A protein surface that mixes charged side chains with small nonpolar patches poses a chemical problem: a binder must cover the patches while compensating every polar group that it strips of water. The site studied here, on sporulation initiation phosphotransferase F from Bacillus subtilis, was such a surface, and the binder was an antibody Fv.

Target sequence: MMNEKILIVDDQYGIRILLNEVFNKEGYQTFQAANGLQALDIVTKERPDLVLLDMKIPGMDGIEILKRMKVIDENIRVIIMTAYGELDMIQESKELGALTHFAKPFDIDEIRDAVKKYLPLKSN

Starting design: VH: QVQLVQSGAEVKKPGASVKVSCKAFGYTFTVGAMHWVRQAPGQGLEWVGWINGLFGVTNYAQKFQGRVTMTRDTSISTAYMELSRLRSDDTAVYYCARFLQTDEPKYIWGQGTMVTVSS VL: DIQMTQSPSSVSASVGDRVTIACRASESRRLYFNWYQQRPGKAPQLLIYAASNLASGVPSRFSGSGSGTDFTLTINSLQPEDFATYYCQQTEGNVWTFGGGTKLEIK

All structures and outcomes below reflect how a prediction model saw the interface, and none came from an experiment. Binder residues are marked HC (heavy chain) or LC (light chain), unmarked residues belong to the target, and numbering is sequential along each chain.

## Trial 1: HC position 103

The swap HC p.Asp103Phe replaced a CDR-H3 aspartate that hydrogen-bonded to Tyr118. Its predicted effect on binding, judged against the starting design, was neutral, and it was not kept. The new ring lay against Tyr118, so nonpolar contact may have offset the lost bond.

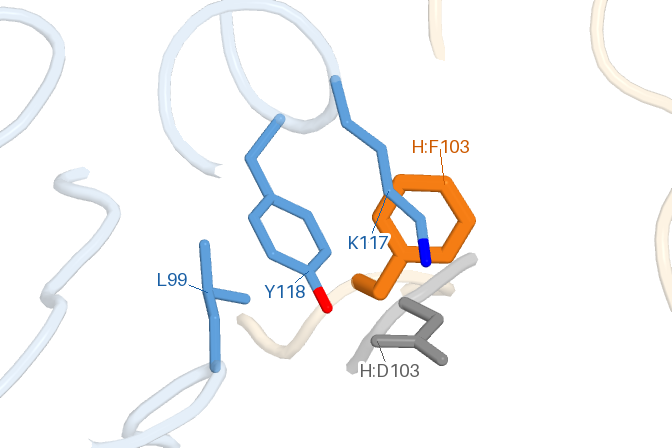
HC p.Asp103Phe is shown with the old side chain in gray, the new one in orange, and target Leu99, Lys117 and Tyr118 in blue. Here and below, any dashes link polar atoms that lie close in one sampled model; the discussion ignores those that don't recur across predictions.

## Trial 2: LC position 91

In CDR-L3, LC p.Thr91Asp changed a hydrogen-bond partner of Asn75. Relative to the starting design, predicted binding persisted about unchanged, and the swap was dropped. The aspartate retained the bond but sat near the like charge of Glu74. New heavy-chain contacts with Val71 and Glu74 may have balanced that cost.

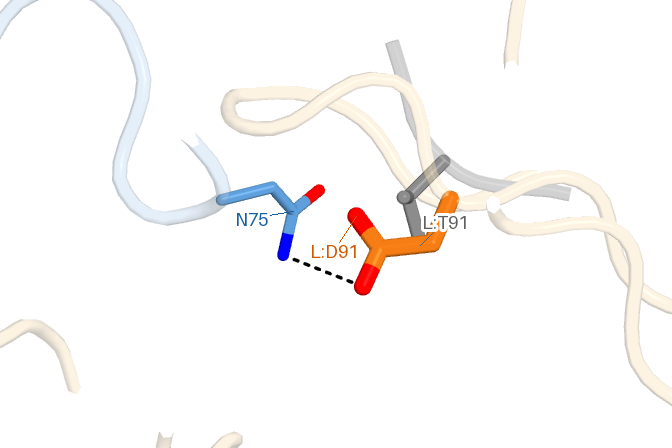
LC p.Thr91Asp is shown beside Asn75.

## Trial 3: LC position 93

LC p.Gly93Tyr added a large side chain where the CDR-L3 backbone hydrogen-bonded to Asn75. With it in place, the model suggested weaker binding, so the starting design stood. The tyrosine bonded to Arg47 and the Thr44 backbone, but the link to Asn75 disappeared and was perhaps worth more than these gains.

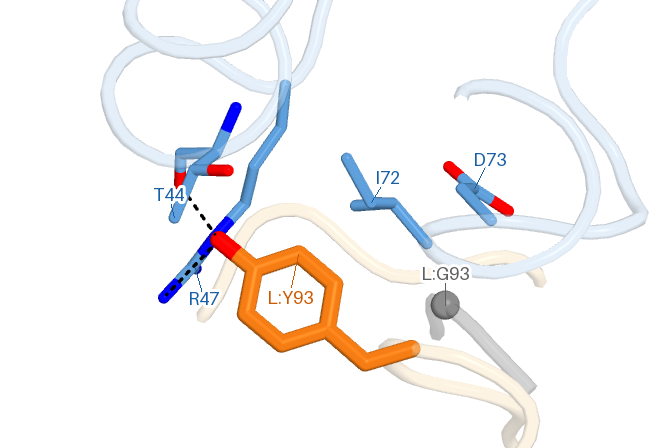
LC p.Gly93Tyr is shown with Thr44, Arg47, Ile72 and Asp73.

## Trial 4: HC positions 55, 101 and 103

This trial combined HC p.Phe55Tyr in CDR-H2 with HC p.Gln101Leu and HC p.Asp103Glu in CDR-H3. The phenylalanine had rested on Lys67 and Val71, the glutamine had touched Leu99, and the aspartate had bonded to Tyr118. Once the swaps were made, the binder was predicted to grip more tightly, and it became the best design so far.

The tyrosine kept the ring contacts and added a hydrogen bond to Glu64. The leucine only grazed Lys70, Ile76 and Gly97, while the longer acid formed a salt bridge with Lys117 and lay against Tyr118. The new polar pairings probably helped, although no single swap could be credited.

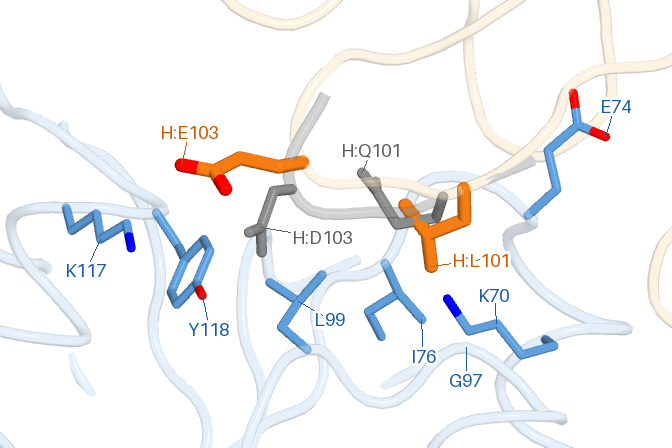
HC p.Gln101Leu and HC p.Asp103Glu are shown with target residues including Lys70, Leu99, Lys117 and Tyr118.

## Trial 5: HC positions 52 and 101, LC position 28

HC p.Asn52Thr, HC p.Leu101Glu and LC p.Ser28Val altered lightly engaged residues: the asparagine brushed Val71, the leucine brushed Lys70, Ile76 and Gly97, and the serine had no steady partner. The variant was expected to bind far less tightly than the best design so far and was discarded. The model could not place it reliably, so contacts offered no explanation.

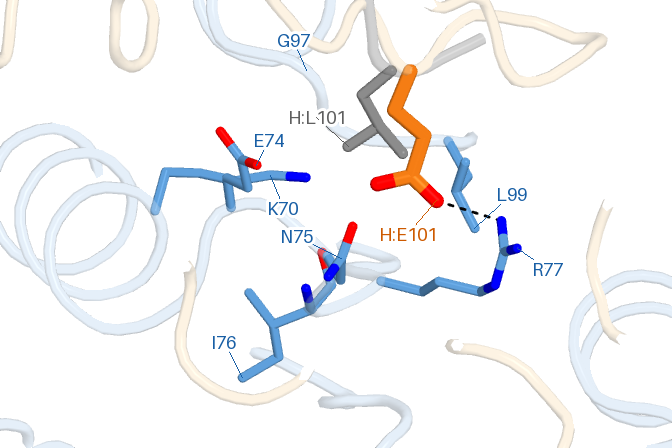
HC p.Leu101Glu is shown with target residues including Lys70, Glu74, Ile76 and Gly97.

## Trial 6: LC positions 29, 32 and 93

LC p.Arg29Lys and LC p.Tyr32Arg in CDR-L1 accompanied LC p.Gly93Tyr. The old arginine had no steady contact, the old tyrosine bonded to Asp49 and touched Asn75, and the glycine backbone bonded to Asn75. The model returned essentially unaltered binding, and the best design so far stayed.

The pose shifted. LC Arg32 formed a salt bridge with Asp73 and LC Tyr93 bonded to the Thr44 backbone, but both new basic residues approached Arg47, and light-chain bonds to Glu74 and Asn75 were lost. Gains and losses apparently cancelled.

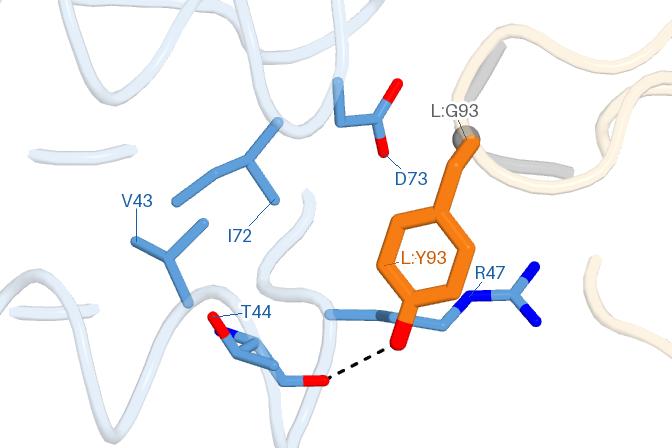
LC p.Gly93Tyr is shown with Val43, Thr44, Arg47, Ile72 and Asp73.

## Trial 7: HC position 102

HC p.Thr102Ser removed a methyl group from a CDR-H3 residue with no lasting target contact. The computed effect on binding, judged against the best design so far, was a slight improvement, and the swap was carried forward. The serine settled against Gly97, perhaps because a smaller side chain could approach the target backbone more closely.

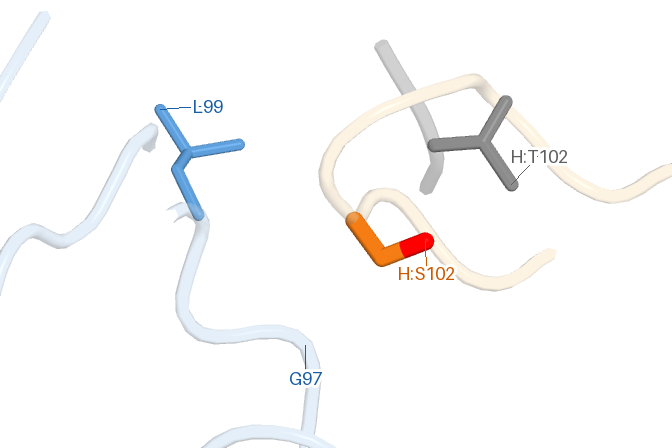
HC p.Thr102Ser is shown beside Gly97 and Leu99.

## Trial 8: HC positions 99 and 101, LC position 31

HC p.Phe99Lys, HC p.Leu101Val and LC p.Leu31Ile came together. The phenylalanine had rested on Glu74. HC Leu101 by now touched Asn75 and Arg77 and bonded through its backbone to Lys70, while LC Leu31 touched Arg77 and Leu119. Relative to the best design so far, predicted binding deteriorated, and the set was dropped.

The lysine bonded to Asn75 and the isoleucine met Lys122, but the valine made only glancing contacts, and LC Tyr32 lost its bond to Asp49. Valine may have been too short, though it was not tested alone.

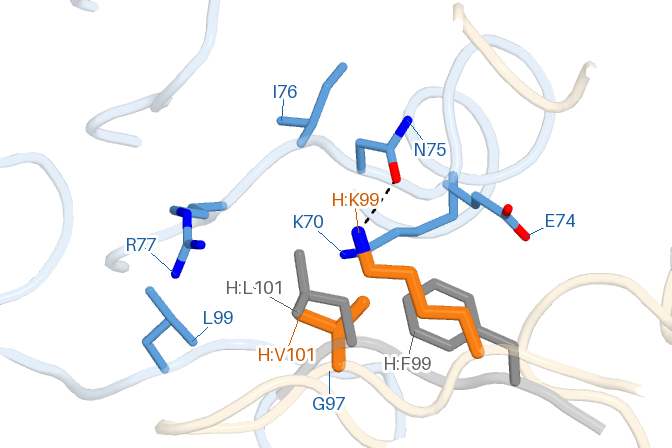
HC p.Leu101Val and HC p.Phe99Lys are shown with target residues including Lys70, Glu74, Asn75 and Arg77.

## Trial 9: HC positions 55 and 99, LC position 31

HC p.Phe99Lys and LC p.Leu31Ile, at the same contacts with Glu74, Arg77 and Leu119, were next paired with HC p.Tyr55Phe, which removed the hydroxyl bonded to Glu64. With these in place, modelled binding roughly matched the best design so far, which was retained.

HC Phe55 covered Lys67, Arg68 and Val71, the lysine again bonded to Asn75, and the isoleucine touched Glu4 and Asp49. The comparison cast suspicion on the valine of trial 8, without isolating it.

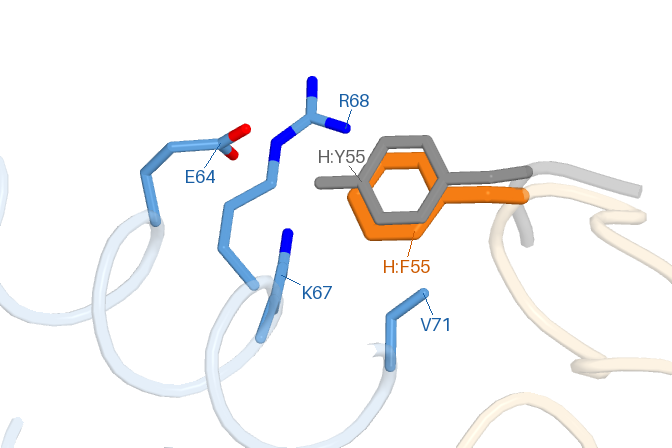
HC p.Tyr55Phe is shown with Glu64, Lys67, Arg68 and Val71.

## Trial 10: HC position 57

HC p.Val57Arg replaced a CDR-H2 valine nestled against Val71. Once it was made, the binder was predicted to grip more loosely than the best design so far, so the valine stayed. The arginine hardly met Val71, suggesting that a long, charged side chain was a poor match for this small nonpolar patch.

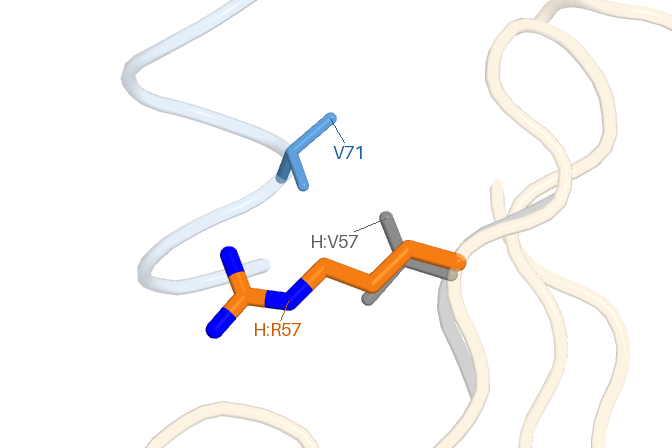
HC p.Val57Arg is shown beside Val71.

## Trial 11: HC positions 35 and 99, LC position 94

HC p.His35Tyr, HC p.Phe99His and LC p.Asn94Leu all changed neighbors of Glu74. The histidine had bonded to it, the phenylalanine had leaned on it, and the asparagine had bonded to its backbone and that of Val71. The variant was expected to bind far less tightly than the best design so far and was rejected. No dependable pose emerged, so disruption around Glu74 remained only a plausible cause.

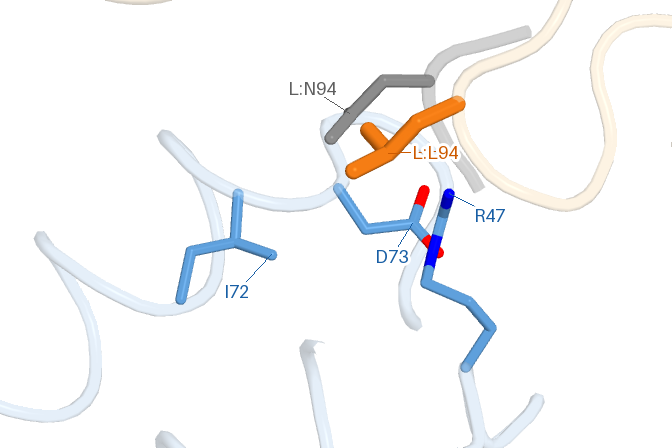
LC p.Asn94Leu is shown near Arg47, Ile72 and Asp73, with the earlier binder superimposed on the new pose.

## Trial 12: HC positions 31, 99 and 102

HC p.Val31Pro in CDR-H1, HC p.Phe99Lys and HC p.Ser102Gly replaced residues touching Leu96, Glu74 and Gly97, respectively. The model indicated impaired binding against the best design so far, and none was kept.

The proline still met Leu96, the lysine traded Glu74 for a bond to Asn75, and the glycine only skimmed Gly97 and Leu99. HC Val57 also lost Val71. Looser packing may have been responsible, but no one swap could be blamed.

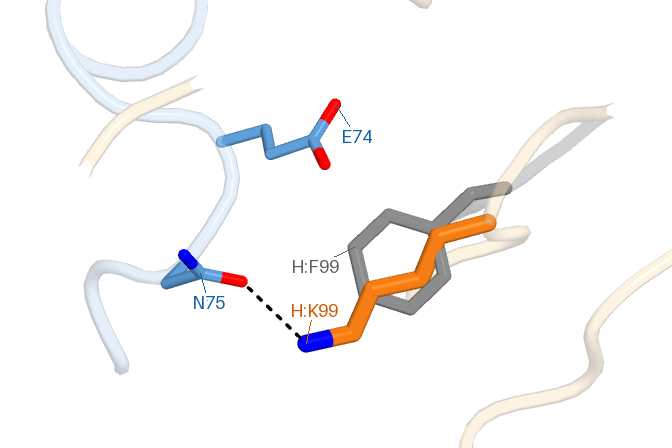
HC p.Phe99Lys is shown beside Glu74 and Asn75.

## Trial 13: LC position 91

LC p.Thr91Asp was tried on the updated design, where the threonine still bonded to Asn75. Its predicted effect on binding, judged against the best design so far, was a large reduction, and it was dropped. The pose was too uncertain to interpret. Because the same swap had been neutral in trial 2, repulsion from Glu74 could not be the whole story; the altered heavy chain perhaps left less room to compensate.

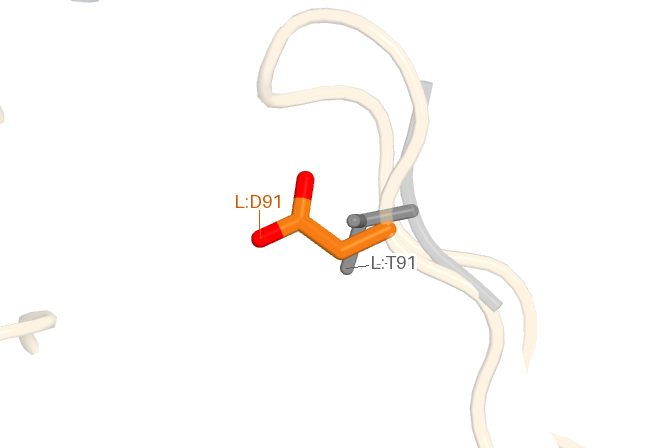
LC p.Thr91Asp is shown with the earlier binder superimposed on the new pose and no target residue near enough to draw.

## Trial 14: HC position 104, LC positions 30 and 91

HC p.Glu104Pro and LC p.Arg30Ser joined LC p.Thr91Asp. The glutamate had no steady partner, the arginine touched Lys122, and the threonine bonded to Asn75. Relative to the best design so far, computed binding deteriorated sharply, and the set was discarded. There were no trustworthy contacts to inspect, but trial 13 suggested that the aspartate alone could have sufficed.

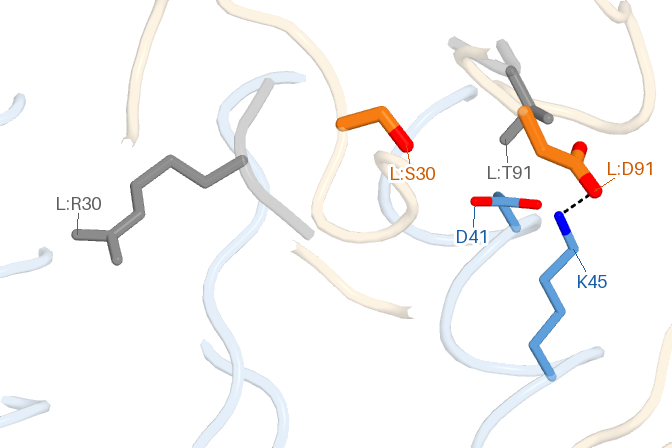
LC p.Arg30Ser and LC p.Thr91Asp are shown with Asp41 and Lys45, the earlier binder overlaid on the new pose.

## Trial 15: LC positions 32, 92 and 94

LC p.Tyr32Asn, LC p.Glu92His and LC p.Asn94Arg were made together. The tyrosine had bonded to Asp49 and touched Asn75, the glutamate had brushed Asn75, and the asparagine had bonded to the Val71 and Glu74 backbone. With these swaps in place, the model suggested far weaker binding than for the best design so far, which stood. No reliable arrangement was found, leaving the loss of those hydrogen bonds an untested explanation.

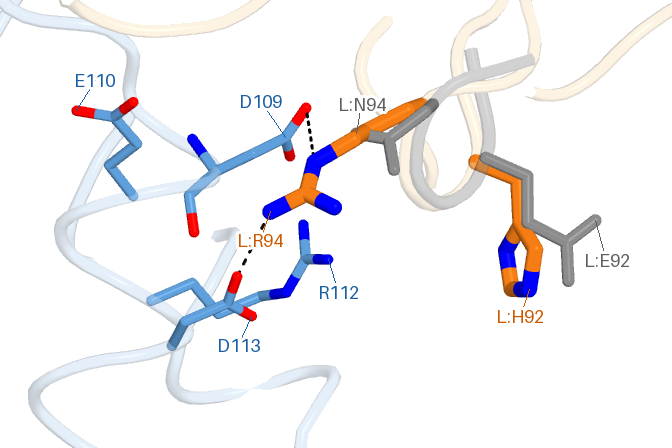
LC p.Asn94Arg and LC p.Glu92His are shown with Asp109, Glu110, Arg112 and Asp113, the earlier binder overlaid on the new pose.

## Trial 16: HC position 53

HC p.Gly53Pro changed a CDR-H2 glycine that had no steady contact with the target. Once it was made, the binder was predicted to grip more tightly, and it became the best design so far. The proline had no steady contact either, but HC Asn52 closed onto Val71 and LC Arg29 onto Met2. Proline restricts backbone motion, so it may have held the loop in a shape suited to the site.

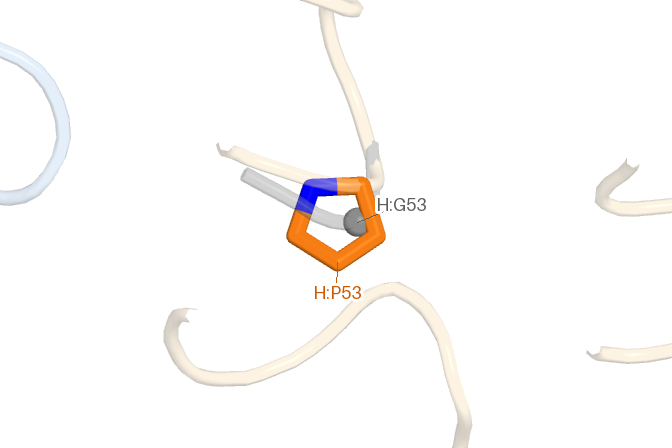
HC p.Gly53Pro is shown with no target residue near enough to draw.

## Trial 17: HC position 55

HC p.Tyr55Ala shortened the side chain that bonded to Glu64 and covered Lys67 and Val71. The variant was expected to bind far less tightly than the best design so far and was not kept. The alanine retained only a faint contact with Val71. Since phenylalanine had been tolerated here in trial 9, albeit alongside other swaps, the ring probably mattered more than its hydroxyl.

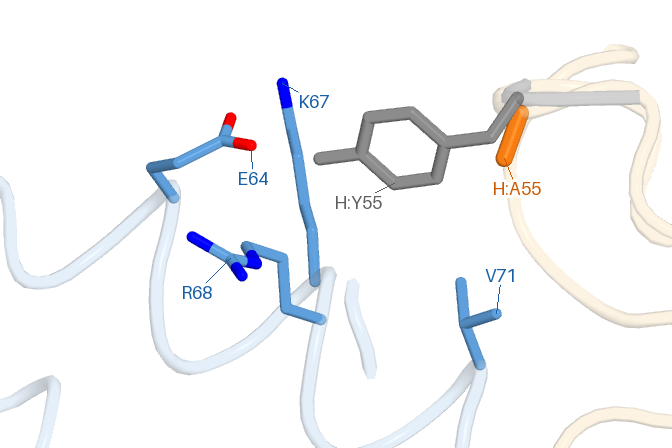
HC p.Tyr55Ala is shown with Glu64, Lys67, Arg68 and Val71.

## What the predictions favored

The overall best design came from trial 16 and carried HC p.Gly53Pro, HC p.Phe55Tyr, HC p.Gln101Leu, HC p.Thr102Ser and HC p.Asp103Glu. It was predicted to bind far better than the start, with a confidently modelled interface.

Final design: VH: QVQLVQSGAEVKKPGASVKVSCKAFGYTFTVGAMHWVRQAPGQGLEWVGWINPLYGVTNYAQKFQGRVTMTRDTSISTAYMELSRLRSDDTAVYYCARFLLSEEPKYIWGQGTMVTVSS VL: DIQMTQSPSSVSASVGDRVTIACRASESRRLYFNWYQQRPGKAPQLLIYAASNLASGVPSRFSGSGSGTDFTLTINSLQPEDFATYYCQQTEGNVWTFGGGTKLEIK

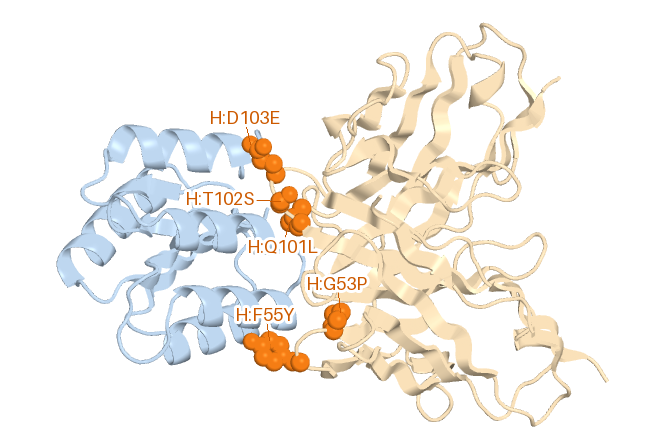
The final complex is shown with the target in pale blue, the binder in pale orange, and side chains that differ from the start as orange spheres.

Over the helix bearing Lys67 and Val71, the predictions favored an aromatic ring at HC 55, with tyrosine also reaching Glu64, a compact nonpolar residue at HC 57, and proline at HC 53. In CDR-H3 they slightly preferred serine to threonine at HC 102. Leucine at HC 101 and a glutamate at HC 103 that reached Lys117 were favored as part of a group.

Around Glu74 and Asn75, they favored keeping the original polar and aromatic partners. HC His35, HC Trp50 and LC Trp96 hydrogen-bonded to Glu74, with HC Phe99 alongside. LC Thr91 and the LC Gly93 backbone held Asn75, and LC Tyr32 bonded to nearby Asp49.

The predictions argued against removing the ring at HC 55, placing arginine at HC 57, putting an acid at LC 91 near Glu74, or introducing tyrosine alone at LC 93. They also disfavored replacing several partners of the Glu74 and Asn75 loop at once, which at best broke even.